# Designing a minibinder against an alphaproteobacterial proline hydroxylase

The starting design is an 86-residue minibinder that rests its first and third helices against a proline hydroxylase from Alphaproteobacteria.

Target sequence: MANARKEEYAAADPFPHVVIDDFLSPAQVDEILADFPPSDASFWTNYHHPTTIKQDTTPDMLAEMRLPPSIRNWMWQLNSVPILAFLTTLTGIRGLLPDPYLFGGSLHQIPPGGLLKIHADFNFHQLTGLRRRLNMLIYLNHDWAPSYGGDLELWDCEMTQCVQRIAPLAGRCVIFNTDATSYHGHPEPLRCPPDRTRKSIALYYYTIDPDHDPRGRIRNTTRRRRPGETY

Starting binder: MFNSLDFAFSTVQFLFDVAVEIDPELDEELKPHREEFERIQEKYYKLFSENEGDKEKQKKILEEAREEALQLYEKIAKAYREFKKR

Computed backbone of the complex, before any changes:
């Protein structure tokens, strides 16, 4: 699989990425959903800002230990040597490391009316100083109608247009290179029914930065406005 | 069976595995850090196993192991960067 998609990945517009359907089987998605914390669980950190309305895993030294057991096991597998080898072959990025702190990622849940405005993610792991190279997003939403919205949008580096819209369908995986201009998000308020949420797993993959002190050039998440947008 | 302590040590273990493949000279320079890692692993696997069934103690043991692994990682990463500059 990785060798077959390598050239597609490198050449993708607006920045290197791939969409892999059936990355998880329906049974695997259901296994994760069975343990997925409900919206009112104390597990969640809640955000309610003009640019961000979502529920996230709290990032700290203990994040992995708070995960439900089946989901924790999935995080172990997604940081495993076979997955790192797959990503290395797919992306051509060598030296990808596992992240036992799951920093910046894990579980995400977007409620009806929720959103995440277009942004480029932080560049260094806050604890280790490792350089962030890849995002992996795995979607868990069965029967997600187009009318609900919530497509992942990938934007050009000048923020002039949305180049890709990717529906957050169950079992779908999106992998992309990250840098200062890898602009992405799902900026429209969700129109799903009140009993639905947009659910995903996020992982980030890192390398040692050979060129500088890992903690000397930390860049926070950068938000960018779409044409004509105010917030 | 793979557990949270194995995962806590995964970055350091992976770096040592990769160092051998990159350059035998780098691997030799990392030998004191590998010896330190072996002592850390022996300490924490023993503590973890001795406290099986004590959820709060295992949580504290894991937190401490993660902190020590992070400190060792920083030594290894520094050595790696200095080696690459040569």
């Amino acid at each position: 699989m990785a060798n077959a998609r390598k050239e597609e990945y490198a050449a993708a517009d607006p920045f290197p990425h791939v969409v892999i359907d059936d990355f998880l089987s329906p049974a695997q998605v259901d296994e994760i959903l069975a343990d997925f914390p409900p919206s009112d669980a104390s597990f969640w950190t809640n955000y309610h800002h003009p640019t961000t309305i979502k529920q996230d895993t709290t990032p700290d030294m203990l994040a992995e230990m708070r995960l439900p057991p089946s989901i924790r096991n999935w995080m172990w597998q997604l940081n495993s040597v076979p997955i790192l080898a797959f990503l290395t072959t797919l992306t051509g990025i060598r030296g990808l490391l596992p992240d036992p702190y799951l920093f910046g990622g894990s579980l995400h849940q977007i409620p009806p009316g929720g959103l995440l405005k277009i942004h480029a993610d932080f560049n260094f792991h806050q604890l280790t100083g490792l350089r962030r190279r890849l995002n992996m997003l795995i979607y868990l939403n069965h029967d997600w109608a187009p009318s609900y919205g919530g497509d992942l949008e990938l934007w050009d580096c000048e923020m002039t247009q949305c180049v890709q819209r990717i529906a957050p369908l169950a079992g779908r995986c999106v992998i992309f290179n990250t840098d200062a201009t890898s602009y992405h998000g799902h900026p429209e308020p969700l129109r799903c029914p009140p009993d639905r949420t947009r659910k995903s797993i996020a992982l980030y993959y890192y390398t040692i930065d050979p060129d500088h002190d890992p903690r000397g050039r930390i860049r926070n998440t950068t938000r960018r406005r779409r044409p004509g947008e105010t917030y | 069976m793979f557990n949270s302590l194995d995962f806590a040590f995964s970055t350091v273990q992976f770096l040592f595995d990769v160092a051998v493949e990159i350059d035998p000279e780098l691997d030799e320079e990392l030998k004191p850090h590998r010896e330190e890692f072996e002592r850390i692993q022996e300490k924490y696997y023993k503590l973890f196993s001795e406290n099986e069934g004590d959820k709060e103690k295992q949580k504290k043991i894991l937190e401490e192991a993660r902190e020590e692994a992070l400190q060792l990682y920083e030594k290894i990463a520094k050595a790696y960067r200095e080696f690459k500059k040569r």

Helix 1 covers a largely hydrophobic target surface that includes W76, V81, L84, L97 and P98. Helix 3 runs from target M61 and M65, past Y101 and T128, to I208 and P214.

All structures and binding effects here are model predictions, and experiments could give different results. Each round alters the reference, meaning the best design so far, and is compared with it.

## Round 1: E74L and K85R

In helix 3, binder E74 grazes target L127, and K85 has no stable partner. The pair ranks better and becomes the reference.

L74 lightly touches target L127 and T128, R85 stays free, and binder T11 gains target P100. Leucine may suit this uncharged patch better than glutamate, though neither substitution is tested alone.

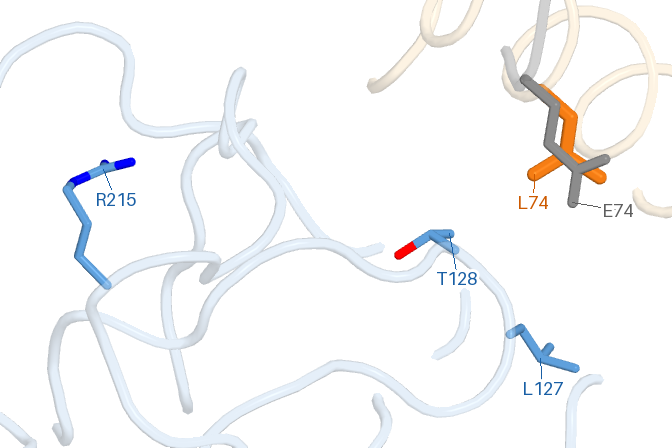
E74L beside target L127, T128 and R215, with the old side chain gray, the new one orange and target residues blue. Dashes in these pictures mark polar contacts in a single prediction; a bond that most other predictions lack is treated as absent in the text.

## Round 2: F2R and F14A

Binder F2, in the N-terminal loop, lies against target W76, while F14 in helix 1 covers target V81, L84 and P98. Predicted binding is about the same, so the reference stays.

R2 finds no lasting partner, and A14 keeps only P98. Binder M1 and N3 pick up target M65 and W76, respectively, which may offset the lost rings.

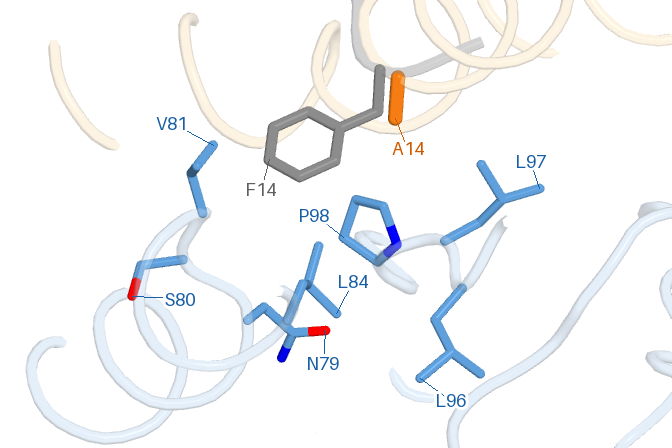
F14A with target V81, L84, P98 and their neighbors.

## Round 3: F7Y

Binder F7, in helix 1, nestles among target E64, W76, N79, P100 and L102. Computed binding goes down, and the substitution is dropped.

The binder shifts, leaving Y7 against only W76 and breaking the hydrogen bonds made by binder S4 and T11. The added hydroxyl seems hard to accommodate in this reference's pose.

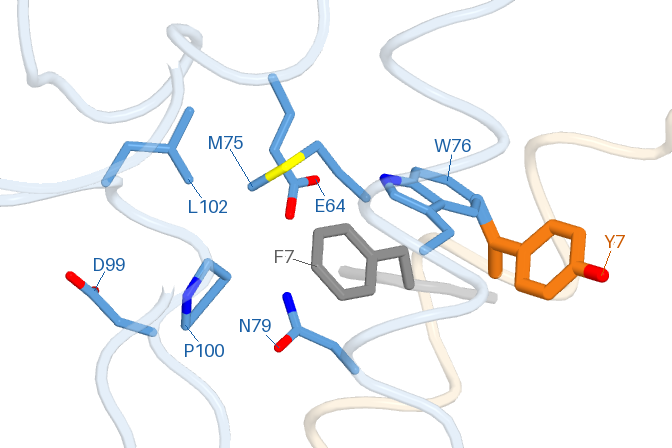
F7Y amid target residues including E64, W76, N79, P100 and L102.

## Round 4: S4N

Binder S4, at the start of helix 1, hydrogen-bonds to target E64. The variant is predicted to bind far more weakly and is discarded.

N4 makes no persistent contact, and binder F2 leaves target W76. Serine's short reach may position its hydroxyl in a way that the longer amide cannot copy.

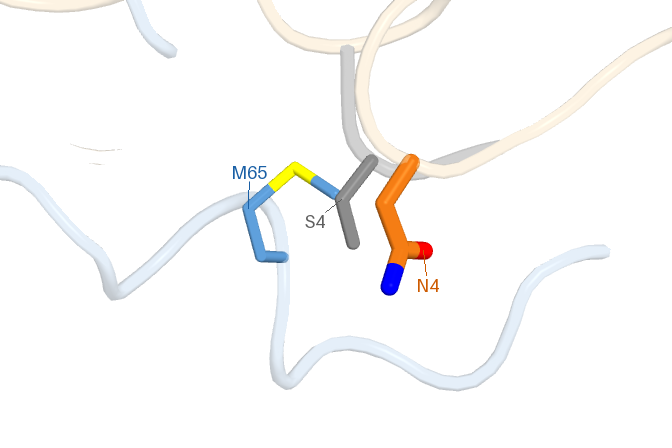
S4N near target M65, with the old binder overlaid on the new pose.

## Round 5: F2Y and R66Q

Binder F2 leans on target W76. R66, in helix 3, lies against target M61 and Y101, forms a salt bridge with E64 and has a backbone hydrogen bond to Y101. The rank is essentially unchanged, and the reference stands.

Y2 only brushes W76, while binder M1 gains contact there. Q66 keeps M61 and the backbone bond but loses the salt bridge, suggesting that this charge pair is dispensable or compensated.

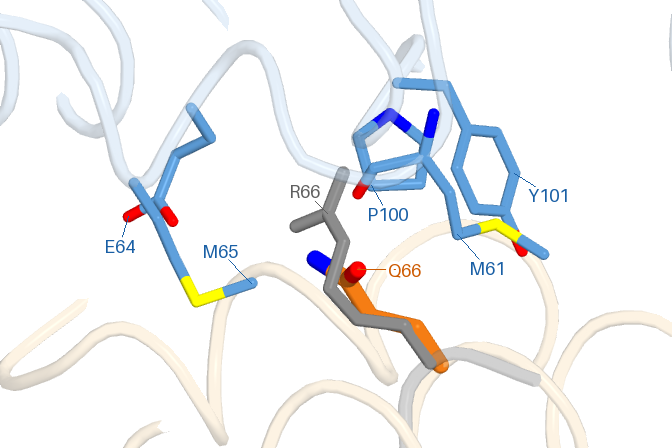
R66Q with target M61, E64, M65, P100 and Y101.

## Round 6: F7L

This round returns to binder F7 and its site between target W76, P100 and L102. Predicted binding is far weaker, so phenylalanine stays.

The binder moves, L7 meets target R72 instead, and binder S4 loses its hydrogen bond. Hydrophobicity alone seems insufficient, perhaps because the site needs a broad, flat ring.

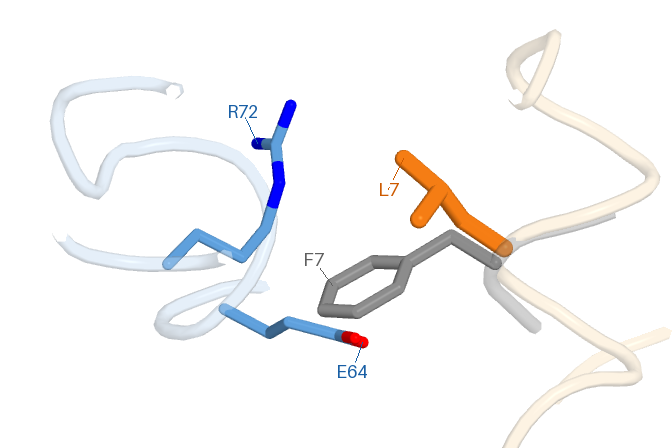
F7L near target E64 and R72, with the old binder overlaid on the new pose.

## Round 7: F7D and K84R

Binder F7 occupies the site beside target W76, and K84, late in helix 3, rests on target P210. Computed binding goes down sharply, and neither substitution is kept.

In the shifted pose, D7 has no stable contact and R84 skims target D209 and P210. A small acid probably fits poorly at a mostly nonpolar site bordered by target E64, although K84R may contribute.

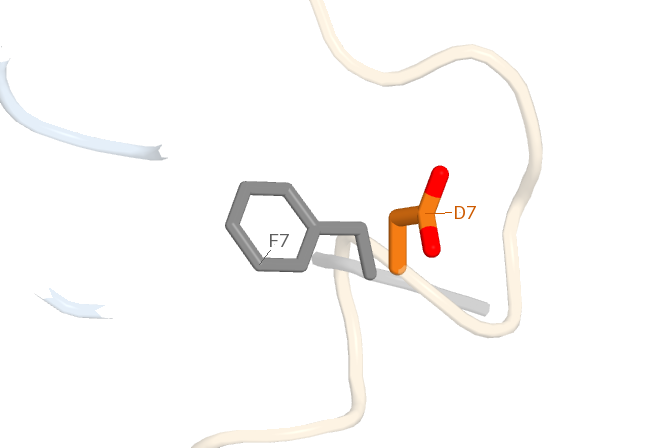
F7D, with the old binder overlaid on the new pose and no target residue close enough to draw.

## Round 8: R81I

Binder R81, late in helix 3, lies against target P210. The variant ranks worse and is set aside.

I81 only grazes target T128, G129 and P214. The binder shifts, and both S4 and F7 lose target E64 at the other end of the interface. Arginine's length may help hold the whole binder in register.

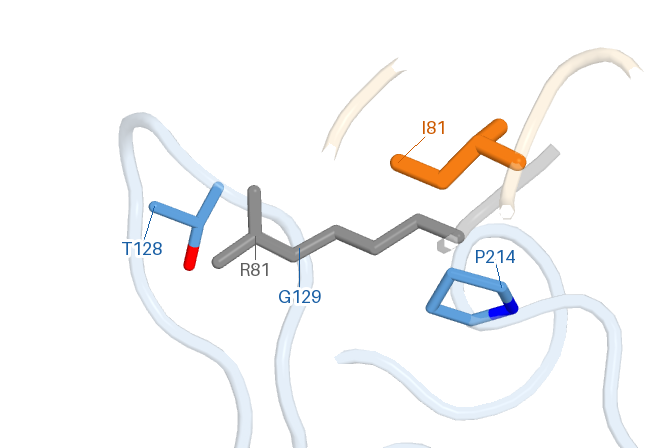
R81I near target T128, G129 and P214, with the old binder overlaid on the new pose.

## Round 9: E63D

Binder E63, in helix 3, sits against target L62. The design is predicted to bind more weakly, so glutamate remains.

D63 keeps both the charge and the L62 contact, and binder F14 gains target L97. These contacts do not explain the decline.

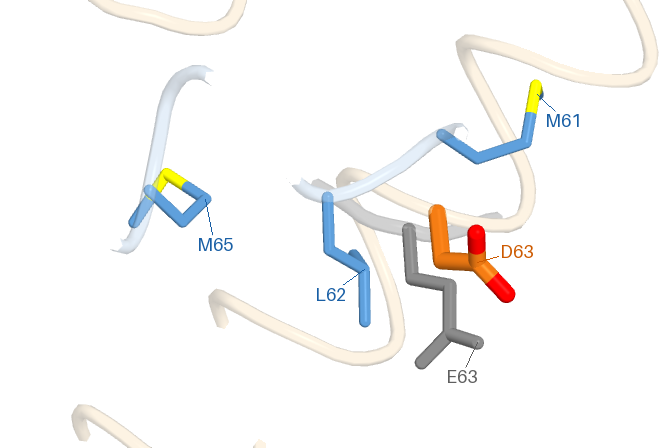
E63D beside target M61, L62 and M65.

## Round 10: R66K

Binder R66 contacts target M61 and Y101, with its salt bridge to E64 and backbone bond to Y101. Predicted binding is stronger, and this design becomes the reference.

K66 preserves those interactions and adds hydrogen bonds to the backbone of target M61 and P100. Lysine's compact charged tip may fit here more easily than arginine's broad one, though the added bonds do not persist in later models.

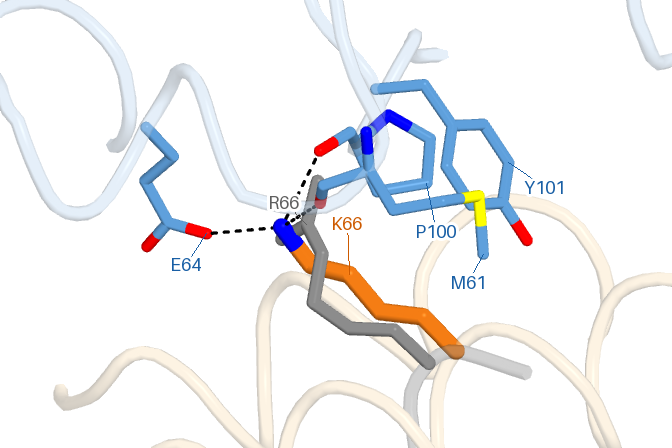
R66K among target M61, E64, P100 and Y101.

## Round 11: A77I

Binder A77, in helix 3, makes only glancing contact with target I208. Computed binding goes up, and the substitution is carried forward.

I77 settles against target T128 and L130, probably filling nonpolar space that alanine leaves open. Contacts also rearrange along helix 1, where binder F7 gains target Y101 and loses D99 and P100.

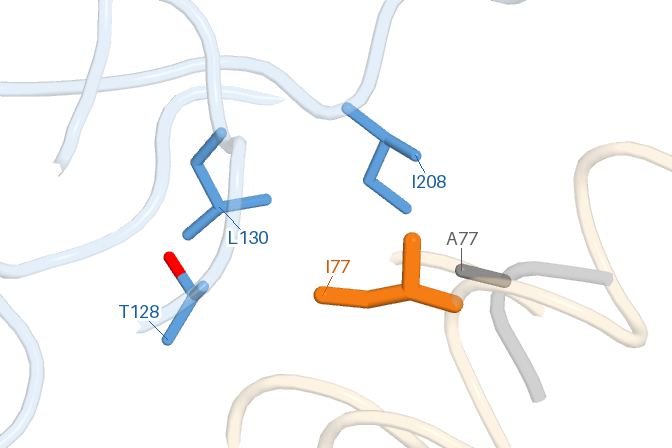
A77I with target T128, L130 and I208.

## Round 12: N3G and E67Y

Binder N3, in the N-terminal loop, brushes target W76, while E67 in helix 3 rests on target M61. The pair ranks worse and is dropped.

G3 still grazes W76, but Y67 scarcely reaches M61, and binder F2 loses W76. A floppier loop or a poorly fitting ring could each be responsible.

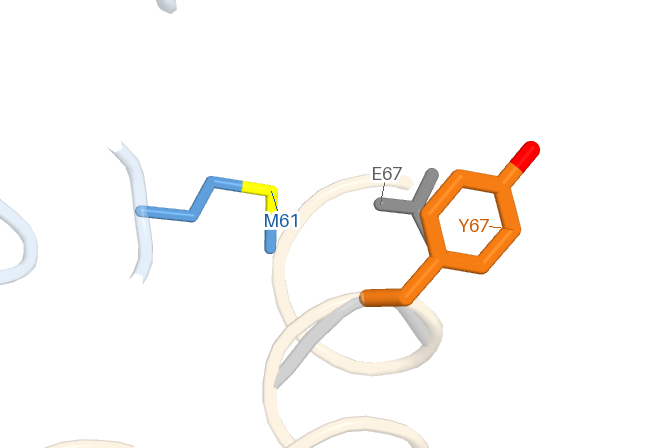
E67Y beside target M61.

## Round 13: K66Y and R85Q

Binder K66 links target M61, E64 and Y101, while R85, near the C terminus, lightly touches target D211 and H212. The variant is predicted to bind much more weakly and is not kept.

Y66 hydrogen-bonds to E64 and lies against it and target M65, but gives up M61 and Y101. Q85 has no lasting partner, and binder F7 loses target Y101 and L102. The bulky ring may disrupt the fit around Y101, though R85Q could share the cost.

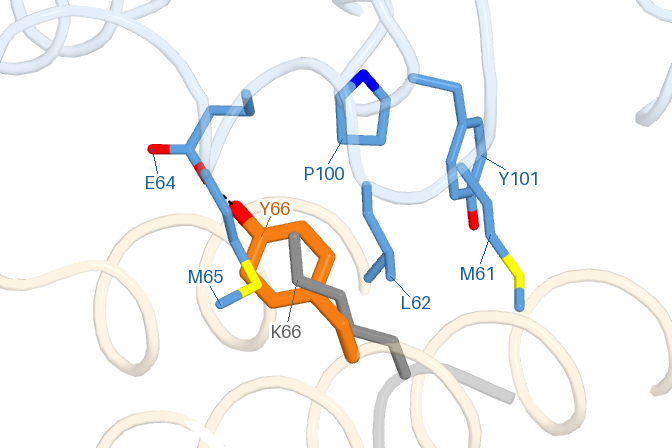
K66Y among target residues including M61, E64, M65 and Y101.

## Round 14: F7Y

This substitution is repeated on a reference that now carries K66 and I77, with binder F7 against target E64, W76, Y101 and L102. Computed binding holds about level, and the reference stays.

Y7 keeps all of these but E64, adds target N79 and hydrogen-bonds to the backbone of target D99. Unlike in round 3, the pose holds, so tolerance of the hydroxyl appears to depend on the rest of the interface.

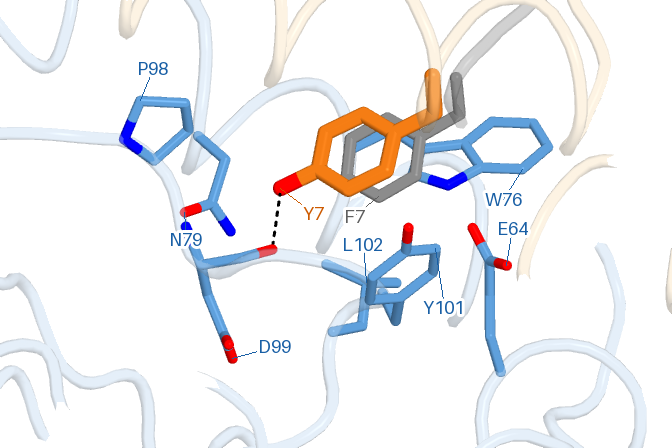
F7Y with target residues including W76, N79, D99, Y101 and L102.

## Round 15: E63P

Binder E63 still rests on target L62. Predicted binding is roughly unchanged, and proline is not adopted.

P63 keeps that contact, suggesting that no charge is needed here. Proline usually disturbs helices, and the contacts do not show why it is tolerated when aspartate is not.

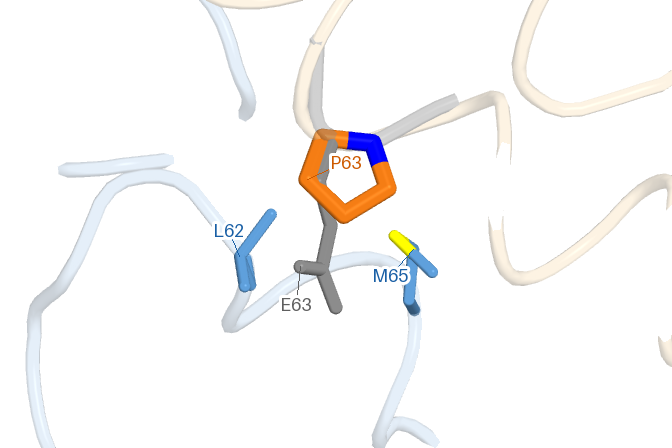
E63P beside target L62 and M65.

## Round 16: K59F

Binder K59, early in helix 3, lies along target M65. The variant ranks worse, so lysine stays.

F59 touches target L62 as well as M65. The contacts offer no explanation, but they show that extra hydrophobic contact need not improve a design.

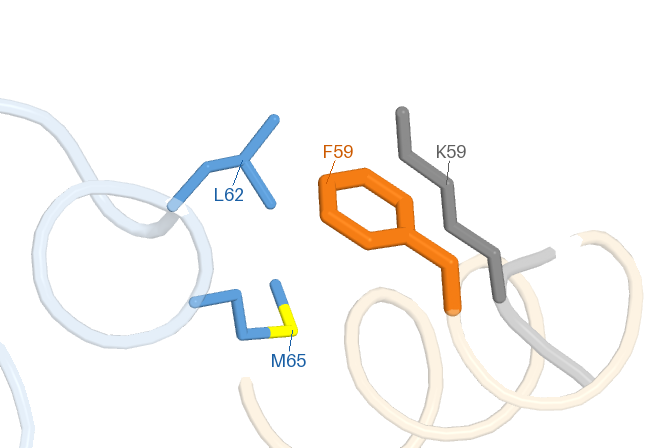
K59F beside target L62 and M65.

## The resulting design

The best design comes from round 11 and carries R66K, E74L, A77I and K85R. It ranks far better than the start, and its interface is predicted with confidence.

Final binder: MFNSLDFAFSTVQFLFDVAVEIDPELDEELKPHREEFERIQEKYYKLFSENEGDKEKQKKILEEAKEEALQLYLKIIKAYREFKRR

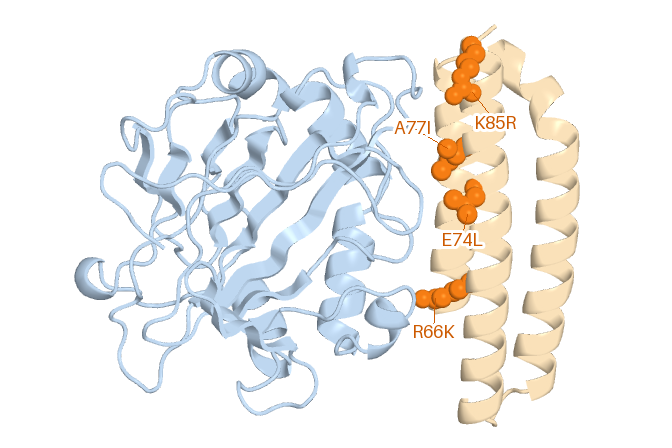
The whole final complex, with the target pale blue, the binder pale orange and side chains that differ from the start as orange spheres.

## What this target wants

On helix 1, the predictions favor serine at binder position 4, bonded to target E64, and an aromatic ring at 7 beside target W76 and L102. Phenylalanine is the dependable choice, while tyrosine is tolerated only in the later background. The rings at binder positions 2 and 14 appear less important.

On helix 3, they favor a slender side chain at 66, preferably lysine, that preserves contact with target M61 and the backbone bond to Y101. Isoleucine at 77, and possibly leucine at 74, suits the target surface around T128 and L130. Arginine is preferred at 81, where in the final model it hydrogen-bonds to the backbone of target G129, I208 and D209 despite the nearby like charge of target R131.

The predictions argue against the binder substitutions S4N, F7L, K59F, E63D and R81I. F7D, K66Y, N3G and E67Y also look unfavorable, though each is tested only as part of a pair.